Student: The target is a lipocalin-like domain-containing protein from Zhouia amylolytica, possibly a single domain of it: MKLYKIMILLLTMSTMIGCENDDSDDTISGTYQGTFTVTDPEGQTFTEDVTVIFSGNQYSSSLRGSGSYIQKSKTMIFSDKNIWTAEFDWGLILNGVYAYEFGKNSLRLTKGNGEQFPTYQYDLVKSE

The starting design is a 64-residue minibinder: QPLSKREQFLVRSLARYIAQGKEVPEWLQPPMRGNDELWRRVREVFRNDPEKLARVEAAEARLQ

Which part of the target are we looking at?

Tutor: The site takes in the target's strand residues V38, D40, Q44, T45, F46 and T47, loop residues P41, E42, D89, Q116, F117 and P118, and L92 in a helix. It mixes hydrophobic side chains with acidic ones. Nothing here is measured: every structure and every effect on binding is a prediction. Each step is compared with the reference, the best design so far. For now that is the starting design, which has no reliable placement on the target.

Student: Then S13, in the binder's first helix, has no known partner. Keep or toss S13E?

Tutor: Toss; predicted binding worsens. The variant also lacks a reliable placement, so contacts can't explain the result.

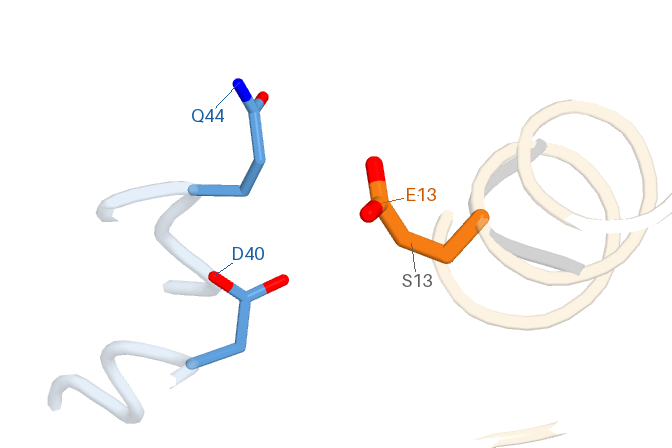
S13E near target D40 and Q44, with the old binder laid onto the new pose, the old side chain gray, the new one orange and target residues blue. Throughout, dashed lines are the polar contacts of just the one model drawn; the description keeps to bonds found in a majority of the models.

Student: R12, next door, has no defined contacts either. Would R12L be preferred over the reference?

Tutor: No, the reference is predicted to bind better. The binder's position remains uncertain, leaving no structural explanation.

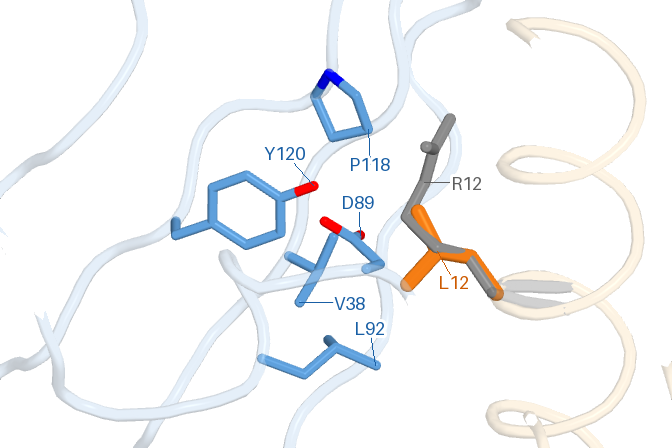
R12L with target V38, D89, L92, P118 and Y120, the old binder laid onto the new pose.

Student: P30, in the second helix, is likewise without a known partner. Does P30L strengthen or weaken the complex?

Tutor: Neither, in the prediction. L30 rests against the target's E87, but a charged side chain probably offers leucine little. The starting design remains the reference.

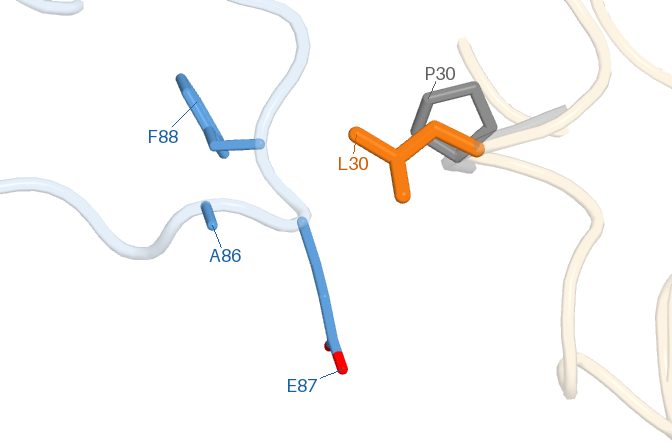
P30L with target A86, E87 and F88.

Student: Back in the first helix, R6 has no established contact. Would R6W be expected to raise or lower binding?

Tutor: It is predicted to raise it, and by a lot. W6 settles against the target's V38, F46, D89 and L92. The valine, phenylalanine and leucine form a hydrophobic patch, and tryptophan's broad ring probably covers it far better than a flexible, charged arginine can, anchoring the binder. This variant becomes the reference.

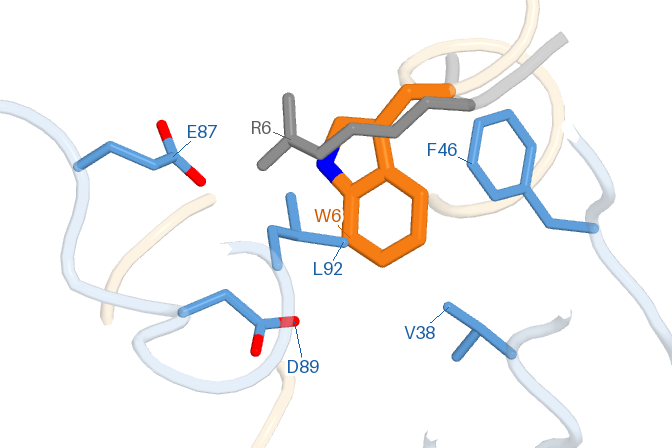
R6W with target V38, F46, E87, D89 and L92.

Student: Further along that helix, R16 lies against the target's E42 and Q44. Could R16E tighten the binder's hold?

Tutor: No, predicted binding stays about level. E16 still touches E42, now bringing like charges together. That this costs nothing evident suggests the positive charge at 16 contributes little. We retain R16.

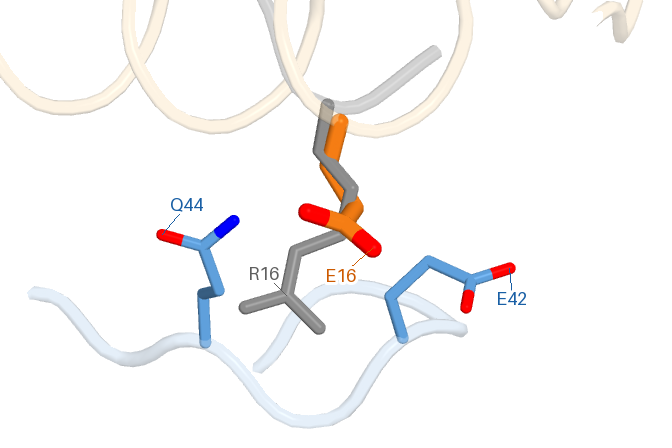
R16E with target E42 and Q44.

Student: The binder's K5, beside the new tryptophan, leans on the target's F46. Does K5Y reduce affinity?

Tutor: Yes, predicted affinity falls sharply, so K5 stays. Y5 only grazes F46. Lysine's flexible hydrocarbon stem can lie along an aromatic ring, and the stiffer tyrosine apparently can't take the same path. An aromatic neighbor doesn't guarantee stacking.

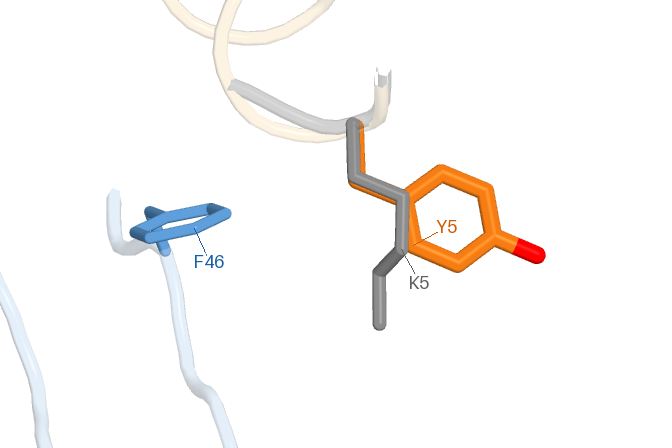
K5Y with target F46, the old binder laid onto the new pose.

Student: W27, in the second helix, sits against the target's D40, P41, F117 and P118. Keep or toss W27I?

Tutor: Toss; computed binding is far worse, and the binder loses its reliable placement. Prolines and phenylalanine make good partners for a flat ring. Isoleucine is hydrophobic too, but probably too short and branched to span these separate stretches of the target.

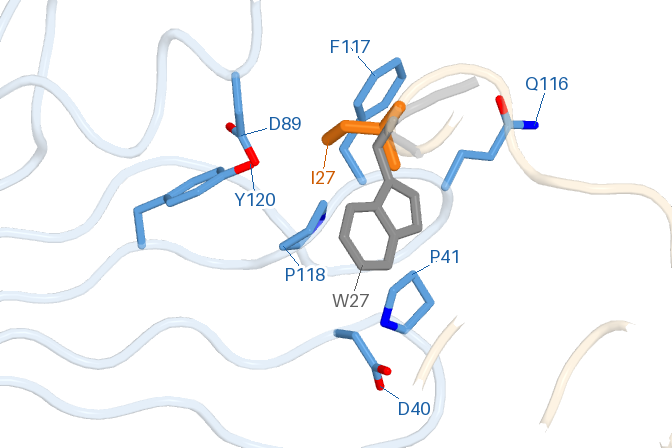
W27I with target D40, P41, F117, P118 and nearby residues, the variant laid onto the earlier design's pose.

Student: The binder's R12 now hydrogen-bonds to the backbone of target T45. Would R12G be preferred?

Tutor: No, the reference is expected to bind better. G12 makes no lasting contact. Elsewhere, the binder's R16 gains a salt bridge with D40 but leaves E42, and its F9 leaves V38. Losing the backbone bond is a likely cost, and glycine may also loosen the helix.

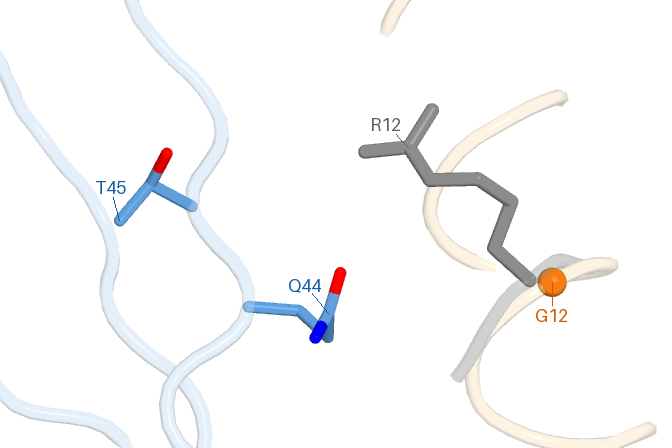
R12G with target Q44 and T45.

Student: Back to K5 and its contact with F46. Does K5E strengthen or weaken the complex?

Tutor: The prediction says it weakens it, so lysine stays. E5 just brushes the target's F46 and T47. As with tyrosine, the packing on F46 fades, which suggests that a long, slender side chain matters here. A negative charge may also be unwelcome near this acidic site.

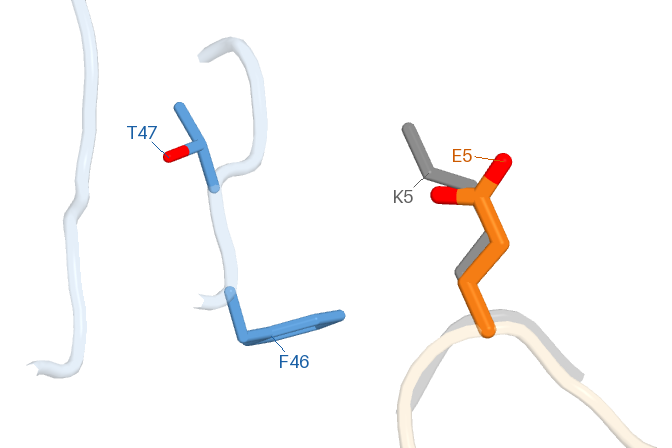
K5E with target F46 and T47.

Student: Would W27M, replacing the ring that lies against D40, P41, F117 and P118, be expected to raise or lower binding?

Tutor: It is expected to lower it greatly, and again the binder has no dependable placement. Methionine is longer and more adaptable than isoleucine, yet neither substitutes, so the broad, flat surface of tryptophan is probably what counts. W27 stays.

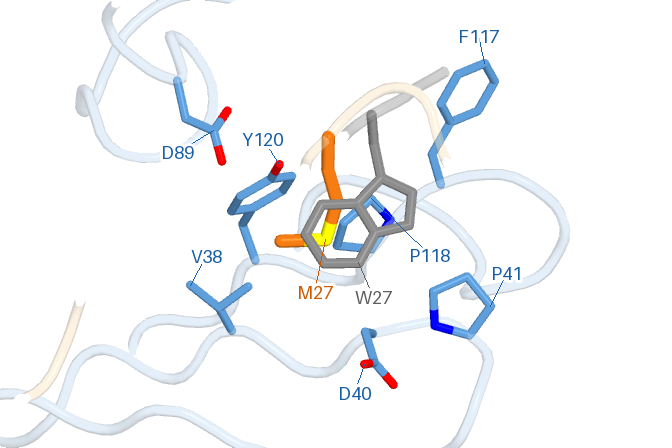
W27M with target D40, P41, F117, P118 and nearby residues.

Student: Y17, in the first helix, rests on the target's E42. Could Y17F boost binding?

Tutor: No, it is predicted to reduce binding, and we leave it behind. F17 still touches E42 and adds P41, so the contacts don't explain the drop. Perhaps tyrosine's hydroxyl is more comfortable beside a carboxylate than a bare ring is.

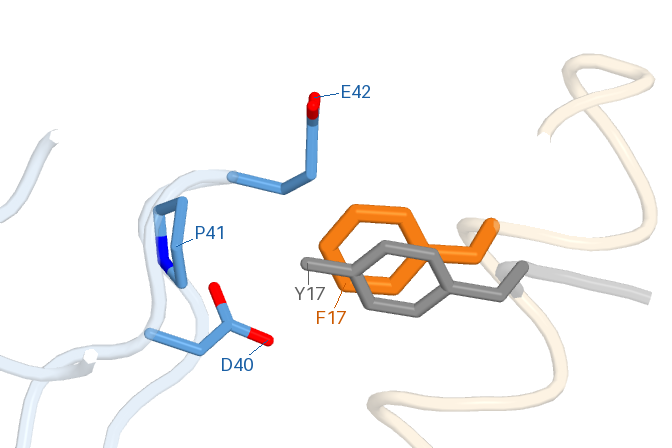
Y17F with target D40, P41 and E42.

Student: The binder's S13 now donates a hydrogen bond to the target's D40. Does S13K reduce affinity?

Tutor: Yes, modelled affinity drops a long way. K13 forms salt bridges with D40 and E42 and a hydrogen bond to Q44, and the binder's Y17 gains a hydrogen bond to E42. But the binder's F9 comes away from V38, D40 and Q44. The longer side chain probably props the helix off the target, costing more in packing than the charge pairs repay. S13 stays.

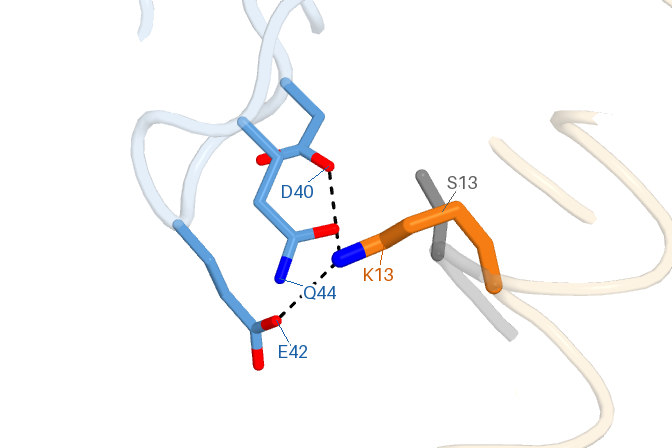
S13K with target D40, E42 and Q44.

Student: And S13N, at that same hydrogen bond to D40: keep or toss?

Tutor: Toss; predicted binding is much worse, with no trustworthy placement left. Acidic, basic and neutral replacements have all fared worse, and all are larger than serine. I infer that space is tight and a small hydroxyl fits it.

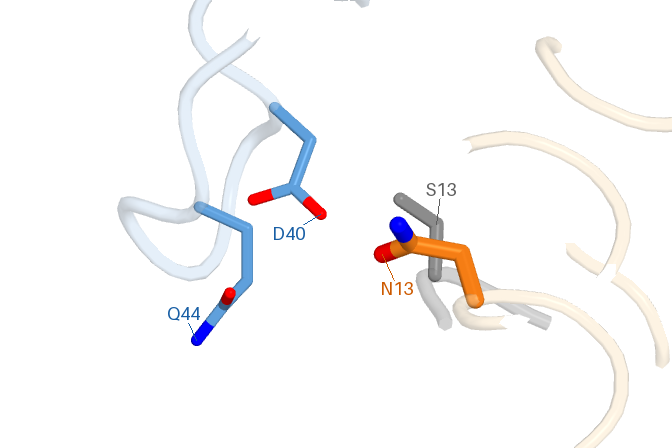
S13N with target D40 and Q44.

Student: P31, in the second helix, only skims the target's E87. Would P31K be preferred over the reference?

Tutor: Yes, it is predicted to bind better. K31 lies along the target's D89 and forms a salt bridge with it, although the binder's F9 loses touch with D40. Lysine seems to have room here to reach an acid that proline cannot, and removing proline may help the helix too. The reference now carries R6W and P31K.

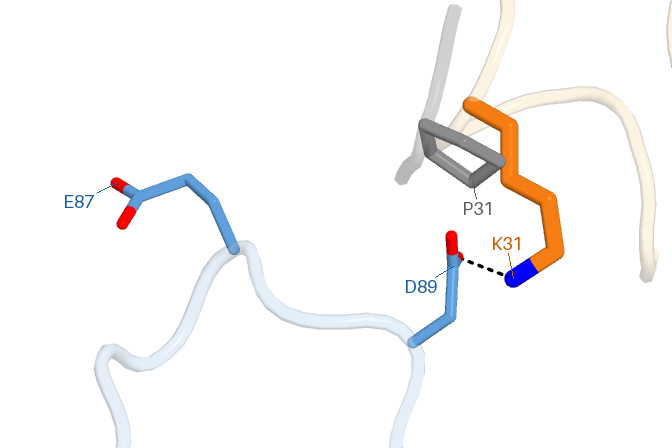
P31K with target E87 and D89.

Student: R12 still bonds to the backbone of T45. Does R12N strengthen or weaken the complex?

Tutor: It is computed to weaken it, so R12 stays. N12 makes only glancing contact with the target's Q44. The binder's S13 and the backbone of F9 gain hydrogen bonds to Q44, apparently without making up the loss. Leucine, glycine and asparagine all lack arginine's combination of reach and hydrogen-bond donors, which may be what this position needs.

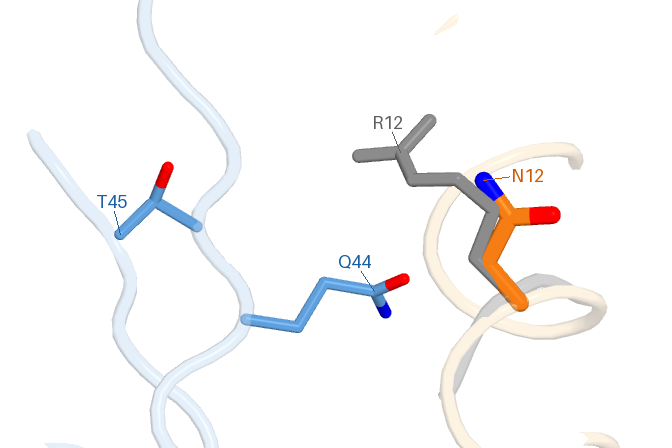
R12N with target Q44 and T45.

Student: In this reference, R16 touches E42 and Q44 and hydrogen-bonds to the backbone of E42. Would R16W be expected to raise or lower binding?

Tutor: Lower it, according to the prediction, so it isn't adopted. W16 touches the same residues without the hydrogen bond. The binder's K22 also loses its salt bridge with E42, and F9 slips off V38. A bulky ring at this polar spot may disturb the neighboring contacts.

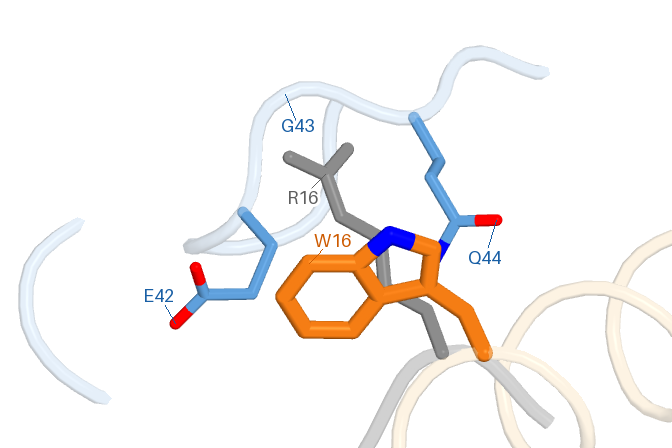
R16W with target E42, G43 and Q44.

Student: W27 still covers D40, P41, F117 and P118. Could W27Y boost binding?

Tutor: No, predicted binding falls, though less severely than with isoleucine or methionine. Y27 keeps the same partners. The binder's F9 gains D40 but loses V38, and its K5 loses a hydrogen bond to the backbone of T47. An aromatic ring seems to preserve the placement, while the larger tryptophan fills the space better. W27 stays.

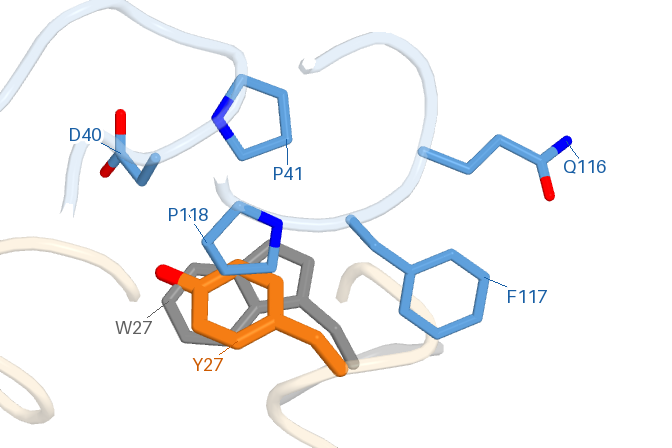
W27Y with target D40, P41, Q116, F117 and P118.

Student: R16 has its backbone bond to E42 and its packing against E42 and Q44. Does R16N reduce affinity?

Tutor: No, predicted affinity rises. N16 hardly touches E42 or Q44, so contacts don't account for the gain. With glutamate neutral and tryptophan worse, arginine's bond seems dispensable, and a compact, uncharged side chain may simply let its neighbors settle. R16N joins the reference.

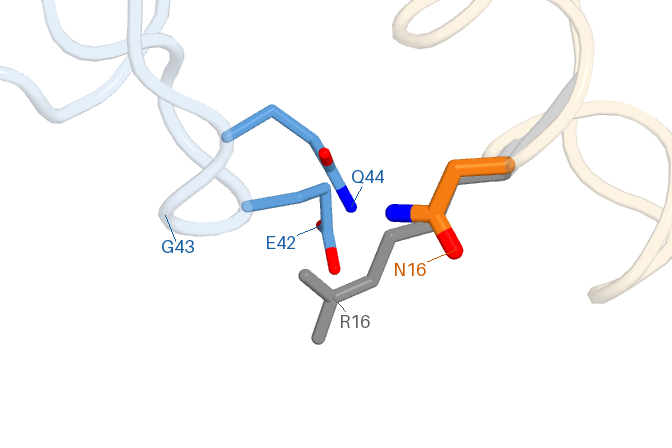
R16N with target E42, G43 and Q44.

Student: F9, in the first helix, nestles against the target's V38, Q44, T45 and F46. Keep or toss F9L?

Tutor: Toss; predicted binding worsens greatly. L9 touches the same residues, while the binder's K31 stops packing against D89. Those changes don't fully explain so large a drop. Leucine probably fills the space less completely and can't match a ring's fit against F46.

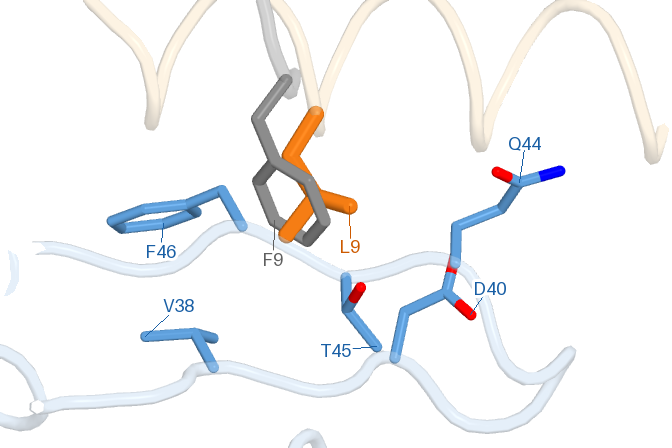
F9L with target V38, D40, Q44, T45 and F46.

Student: Which design comes out best overall?

Tutor: The one carrying R6W, P31K and R16N. It has a confidently modelled interface and is predicted to bind far better than the start: QPLSKWEQFLVRSLANYIAQGKEVPEWLQPKMRGNDELWRRVREVFRNDPEKLARVEAAEARLQ

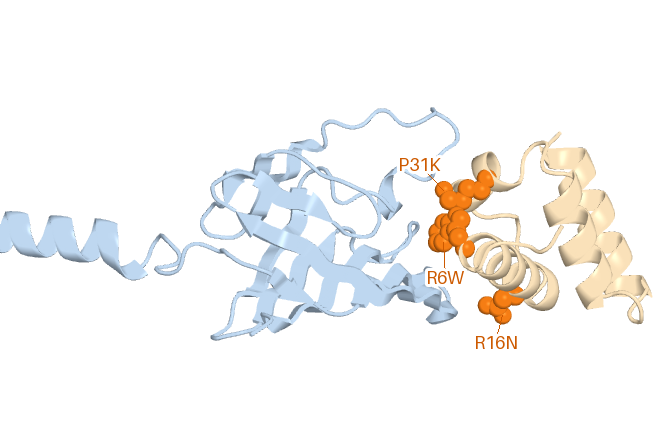
The whole final complex, with the target pale blue, the binder pale orange and the side chains that differ from the start as orange spheres.

Student: So what does this target want from a binder?

Tutor: Above all, the predictions favor large aromatic side chains on its hydrophobic surfaces. The binder's W6 covers the target's V38, F46 and L92, F9 fits against V38 and the Q44 to F46 stretch, and W27 spans D40, P41, F117 and P118.

Around them, the predictions favor polar side chains of suitable length: a small serine at 13 for D40, and long ones in K5 and R12 to reach the backbone of T47 and T45, with K5 also lying along F46. Lysine at 31 pairs with D89, tyrosine at 17 rests on E42, and compact asparagine does best of those tried at 16. In the final model, the binder's Q20 and K22 also bond to E42 and its E26 touches F117, though no step tests these positions.

The predictions argue against shrinking the rings at 9 or 27, enlarging 13, putting a bulky ring at 5 or 16, shortening 5 or 12, and removing the hydroxyl at 17. Even on this acidic site, they favor a new salt bridge only where it leaves the aromatic packing largely intact.